Student: The target is phosphoenolpyruvate–glycerone phosphotransferase from Actinomycetes: MANVGIVLISHSRALAEGAAELARQMGVGEVSVEPAGGTEDGGLGTSIDLLEAAVRKADGGGGVVLIADLGSSVLTAKTYLEDLEEDTEVVLADAPFVEGAVAAASAAAGGADVAGVTTAAGEAYQFRKT

The starting nanobody, numbered sequentially like the target, is: EVQLVESGGGLVQPGGSLRLSCAASGFPFSWAAFSWVRQAPGKGLEWIGRIMLQGYAKYNPSLQSLVTISRDNSKNTLYLQMNSLRAEDTATYYCARISFDEPGALDYWGQGTTVTVSS

Where is the site?

Tutor: It spans target helices around Q25, S106 and A120, and a loop carrying V28 to E30. All structures and outcomes here are computed, not measured.

Student: Binder P103, in CDR3, rests against target Q25 and V28, while G104 grazes V28. Describe how P103Q+G104F binds compared with the start.

Tutor: It is predicted to bind far more weakly. Q103 has no stable contact, and F104 meets target Q25, V28 and G29. Binder F100 loses target L22 and Q25, suggesting that the added bulk displaces the loop.

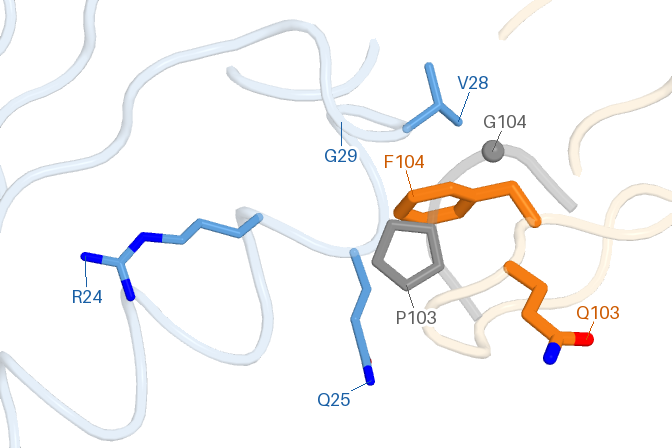
P103Q+G104F, with old side chains gray, new ones orange, and target Q25, V28 and G29 blue. In every panel, a dashed line is a polar contact in that particular model; the text goes by what most predictions agree on, which may be fewer bonds.

Student: Binder M52 touches target S106 and A109, Q54 contacts S106 and A120, and F100 covers L22, Q25 and M26. How does binding shift with M52H+Q54I+F100H?

Tutor: Predicted binding shifts sharply downward, with no reliable pose. Polar histidines may replace hydrophobic packing poorly, and isoleucine cannot make Q54's hydrogen bond to target S106.

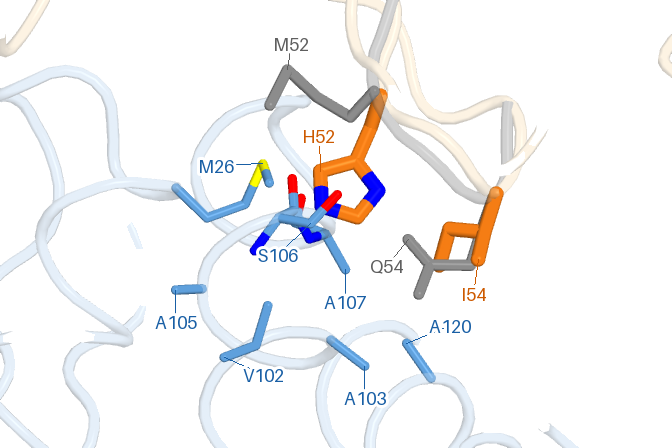
M52H+Q54I laid onto the earlier pose, near target M26, S106 and A120.

Student: Binder K58 forms a salt bridge with target E30, E102 brushes Q25, and P103 touches Q25 and V28. Does K58R+E102N+P103S disrupt association?

Tutor: No, predicted association improves, and this becomes the parent sequence. R58 keeps the bridge and hydrogen-bonds to target N3, while S103 only skims V28. N102 lies against target R24 and bonds to the backbone of Q25, V28 and G29. A neutral amide plausibly suits that exposed backbone, though its contribution isn't isolated.

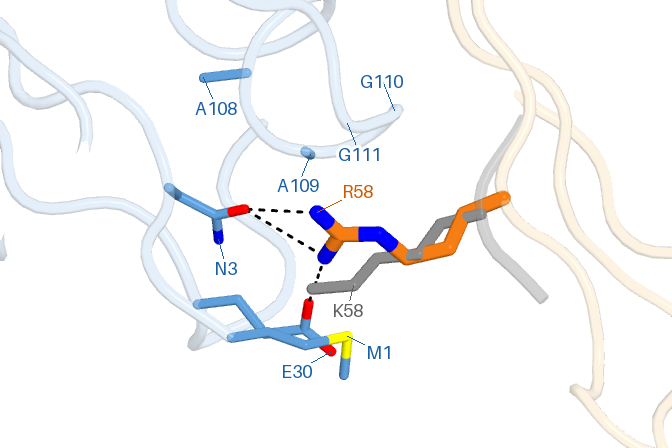
K58R near target N3, E30 and G110.

Student: Binder R50 pairs with target E30 and bonds to A109's backbone; L53 contacts M26 and S106. True or false: R50E+L53F would cost binding.

Tutor: True, much of the predicted binding is lost, and the placement is uncertain. Glutamate probably repels target E30, and phenylalanine may crowd the helices.

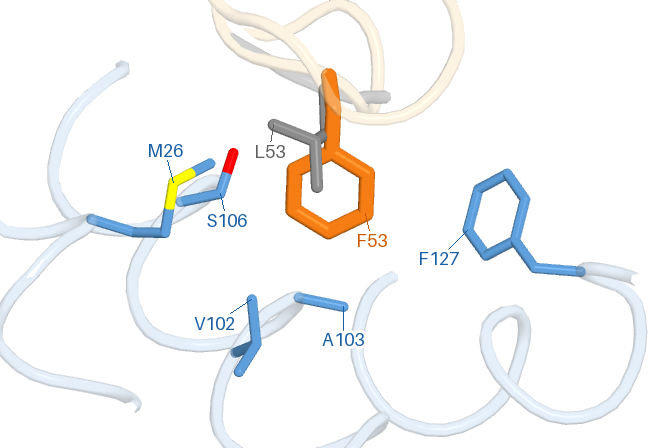
L53F laid onto the earlier pose, near target M26 and S106.

Student: Binder W31, in CDR1, lies against target V102 and F127, and L53 against M26 and S106. Describe how W31F+L53R compares with the parent sequence.

Tutor: It is expected to bind more weakly. Both new residues make only glancing contact, and binder N102 loses its bond to target Q25. A smaller ring and a charged chain probably fit this largely nonpolar patch less well.

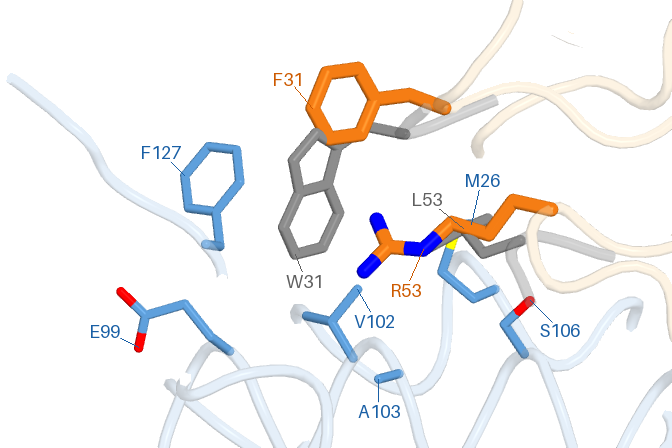
W31F+L53R near target M26, V102, S106 and F127.

Student: Binder Y56 covers target A107, G110, A112 and G116, and N102 grips the backbone around G29. How does binding shift, if at all, with Y56F+N102D?

Tutor: Predicted binding hardly shifts, so the parent sequence stays. F56 keeps the packing without tyrosine's hydrogen bond to target G116, and D102 retains only R24 and G29. A new backbone bond from binder A57 to target G110 may compensate.

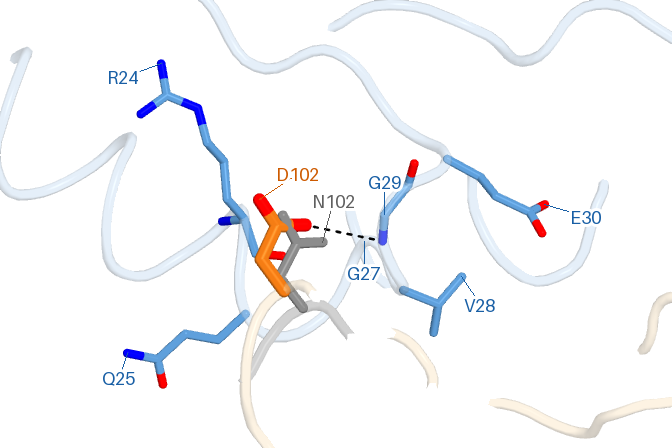
N102D near target R24, Q25 and G29.

Student: Binder R58 engages target N3 and E30, F100 touches Q25 and M26, and G104 skims V28. Does R58S+F100V+G104V disrupt association?

Tutor: Yes, modelled association is severely disrupted. No dependable pose emerges, but losing both a positive charge and an aromatic ring is a plausible cause.

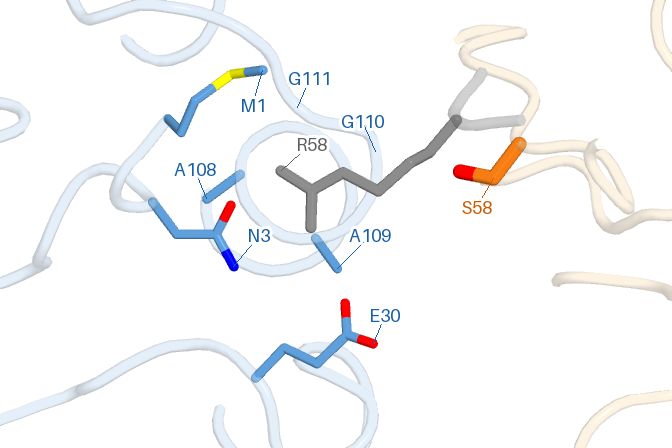
R58S near target N3 and E30.

Student: Binder Y56 covers the patch around target G110, and D101 grazes Q25. True or false: Y56T+D101E would cost binding.

Tutor: True, the predicted loss is large, leaving no trustworthy pose. Short, branched threonine may not reach across the patch, although D101E could contribute.

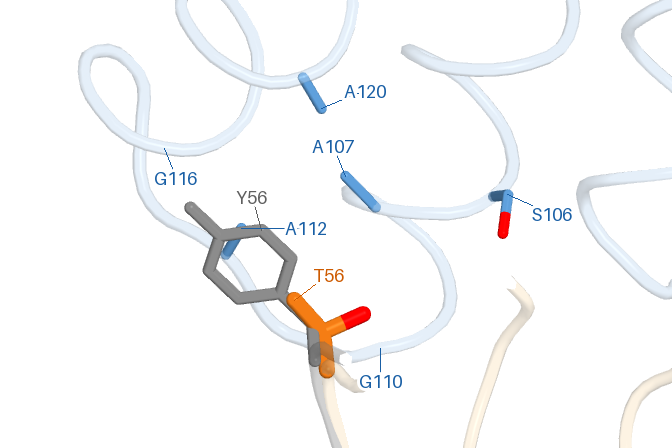
Y56T near target A107, G110 and G116.

Student: Binder R58 bonds to target N3 and E30, while G104 brushes V28. Describe how the R58M+G104F variant binds.

Tutor: Far more weakly than the parent sequence, by prediction, and without a clear placement. Methionine cannot form the salt bridge, and phenylalanine may distort CDR3.

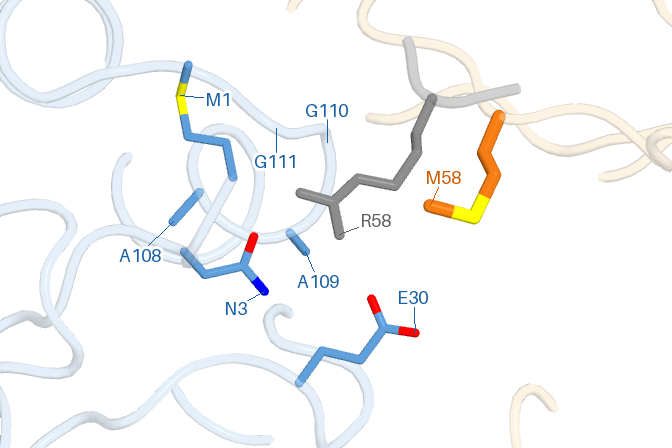
R58M near target N3 and E30.

Student: Binder Q54 now bonds to target A120's backbone and touches F127; F100 meets Q25 and M26. Which way, if any, does Q54Y+F100W shift binding?

Tutor: Steeply downward, in the prediction. Yet Y54 touches target A103, A120 and F127, and W100 touches L22, Q25 and M26. The A120 bond goes, but binder D101 gains one to target Q25, so the contacts don't explain such a drop.

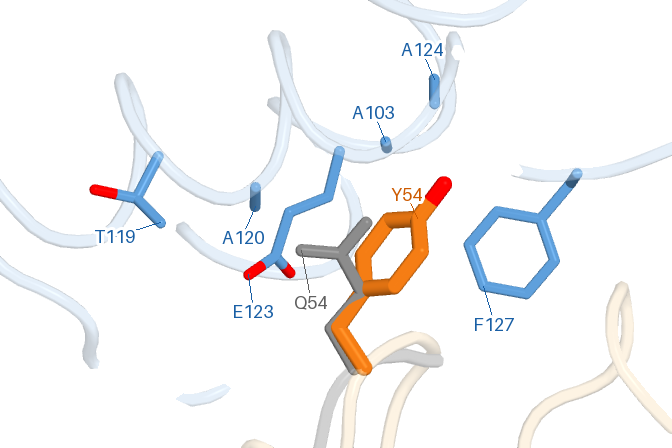
Q54Y near target A103, A120 and F127.

Student: Binder S30 has no lasting contact, Y56 lies over target A107 and G110, and S103 grazes V28. Does S30N+Y56P+S103D disrupt association?

Tutor: Yes, predicted association falls greatly, and the pose is unresolved. Proline may bend the CDR2 backbone, though the other mutations could share responsibility.

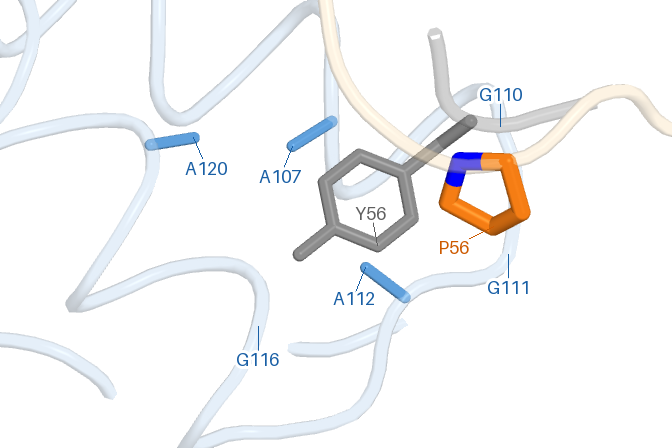
Y56P near target A107, G110 and A112.

Student: Binder R50 holds target E30 and A109, while D101 skims Q25. True or false: R50Y+D101N would cost binding.

Tutor: True, computed binding drops heavily, with no credible pose. Tyrosine adds no negative charge, so simply losing arginine's interactions may be costly, though D101N isn't tested alone.

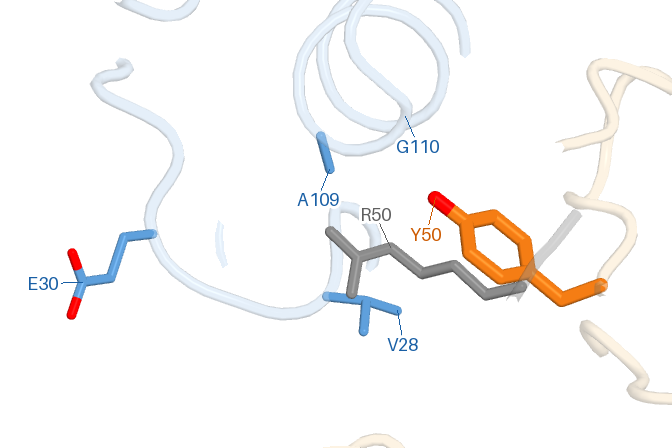
R50Y near target V28, E30 and A109.

Student: Binder R58 contacts target N3 and E30, N102 bonds to Q25, V28 and G29, and S103 brushes V28. Describe how R58K+N102E+S103G binds.

Tutor: It is modelled to bind more weakly than the parent sequence. K58 keeps the salt bridge, but E102 finds no steady partner. Binder W31 and L53 also lose packing against target F127 and S106. Glutamate may be too long for a spot where asparagine and aspartate both make bonds.

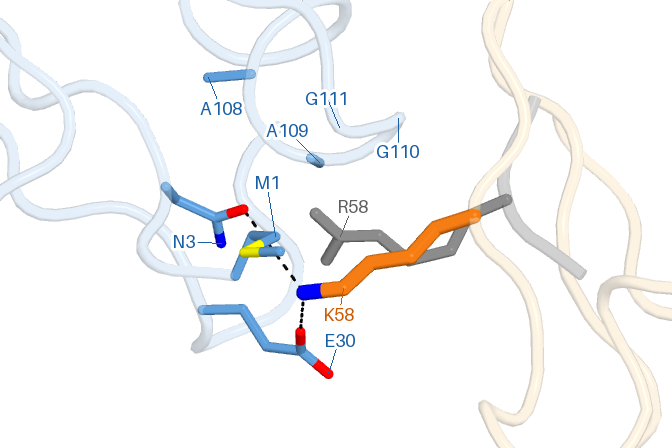
R58K near target N3, E30 and G110.

Student: Binder R58 reaches target N3 and E30, and G104 lightly touches V28. Can you tell me how binding shifts with R58F+G104I?

Tutor: It shifts far downward in the prediction, and no convincing pose remains. The lost charge, a branched residue replacing flexible glycine, or both could be responsible.

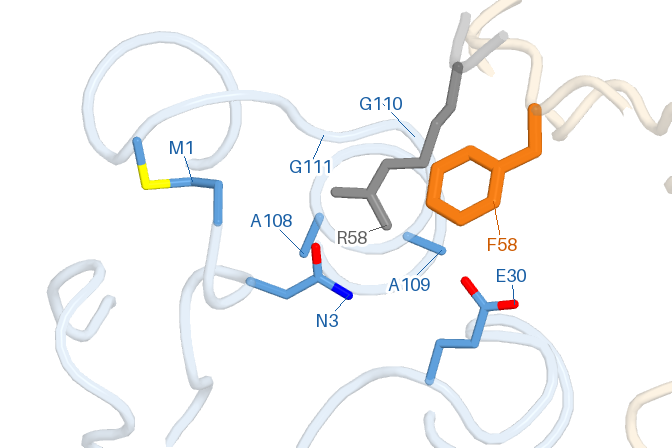
R58F near target N3 and E30.

Student: Binder W31 leans on target V102 and F127, and G104 grazes V28. Does W31S+G104I disrupt association?

Tutor: Yes, it is predicted to suffer badly, with the placement uncertain. Serine lacks tryptophan's broad surface. Also, every variant enlarging G104 so far fares much worse, hinting that the loop needs glycine, though other mutations always come along.

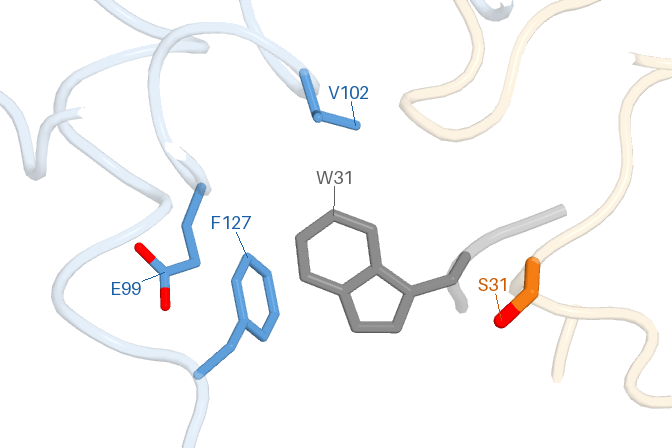
W31S near target V102 and F127.

Student: Binder Y56 spans target A107, G110, A112 and G116, and R58 engages N3 and E30. True or false: Y56Q+R58K would cost binding.

Tutor: False; it gains predicted binding and becomes the parent sequence. Q56 touches just target A107 and G110, while K58 bridges to E30 and rests on G110. Binder Q54 gains a hydrogen bond to target E123. Slimmer side chains may let CDR2 settle better, but neither mutation can take the credit alone.

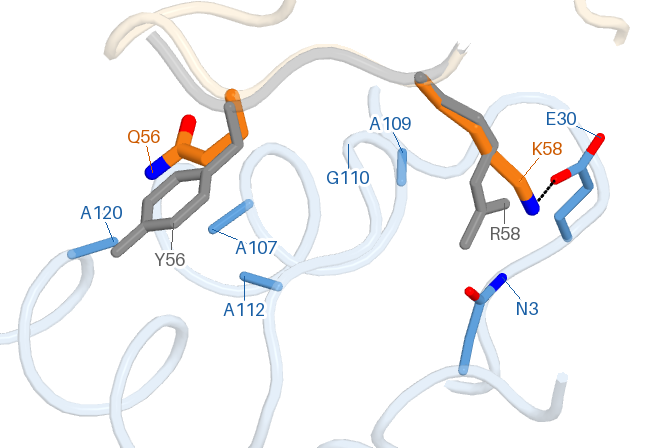
Y56Q+R58K near target E30, A107 and G110.

Student: Binder R50 contacts target V28, E30 and A109, L53 meets M26 and S106, and Q54 bonds to A120 and E123. Describe how R50S+L53D+Q54L binds.

Tutor: It is expected to bind far more weakly, with no reliable pose. Likely reasons are the loss of a salt bridge and side-chain hydrogen bonds, and a charge placed against nonpolar target M26.

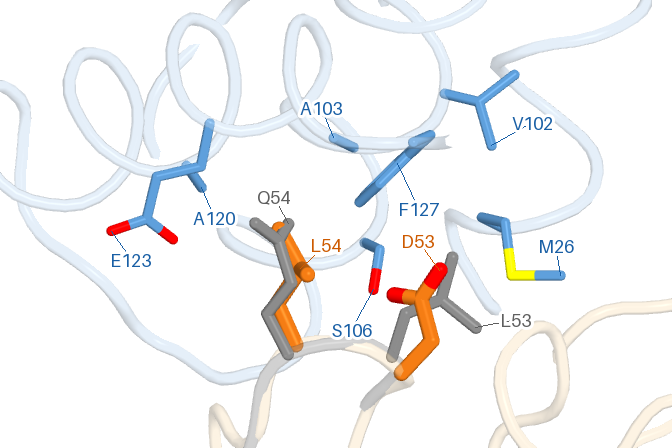
L53D+Q54L laid onto the earlier pose, near target M26, S106, A120 and E123.

Student: Which design is best overall?

Tutor: The one carrying Y56Q+E102N+P103S, with position 58 back to lysine. It is predicted to bind far better than the start, through a confidently modelled interface: EVQLVESGGGLVQPGGSLRLSCAASGFPFSWAAFSWVRQAPGKGLEWIGRIMLQGQAKYNPSLQSLVTISRDNSKNTLYLQMNSLRAEDTATYYCARISFDNSGALDYWGQGTTVTVSS

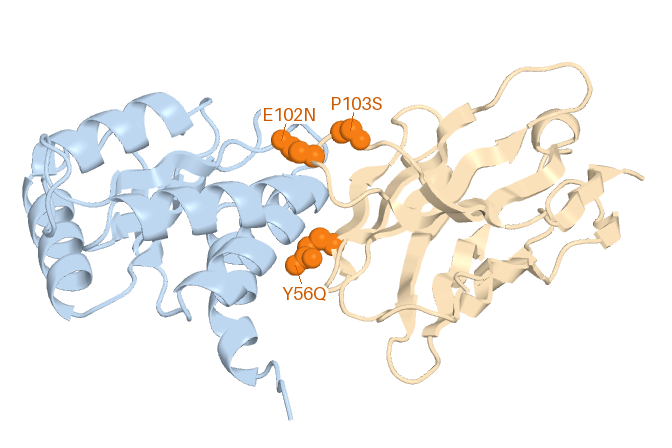
The final complex, with the target pale blue, the binder pale orange, and the Y56Q+E102N+P103S side chains as orange spheres.

Student: What does this target want from a binder?

Tutor: The predictions favor positive charges facing target E30: arginine at binder position 50, and lysine or arginine at 58. They favor hydrophobic packing from binder W31, M52, L53 and F100 around target M26, S106 and F127. Amides suit binder position 54, bonding to target A120 and E123, and position 102, bonding to the backbone around target G29, where aspartate also seems tolerated. Binder position 56 does best as glutamine alongside K58, but accepts tyrosine or phenylalanine.

Since the mutations come in groups, the warnings are inferences: avoid removing either positive charge, putting a charge at 53, shrinking W31, enlarging G104, or using threonine or proline at 56 or glutamate at 102.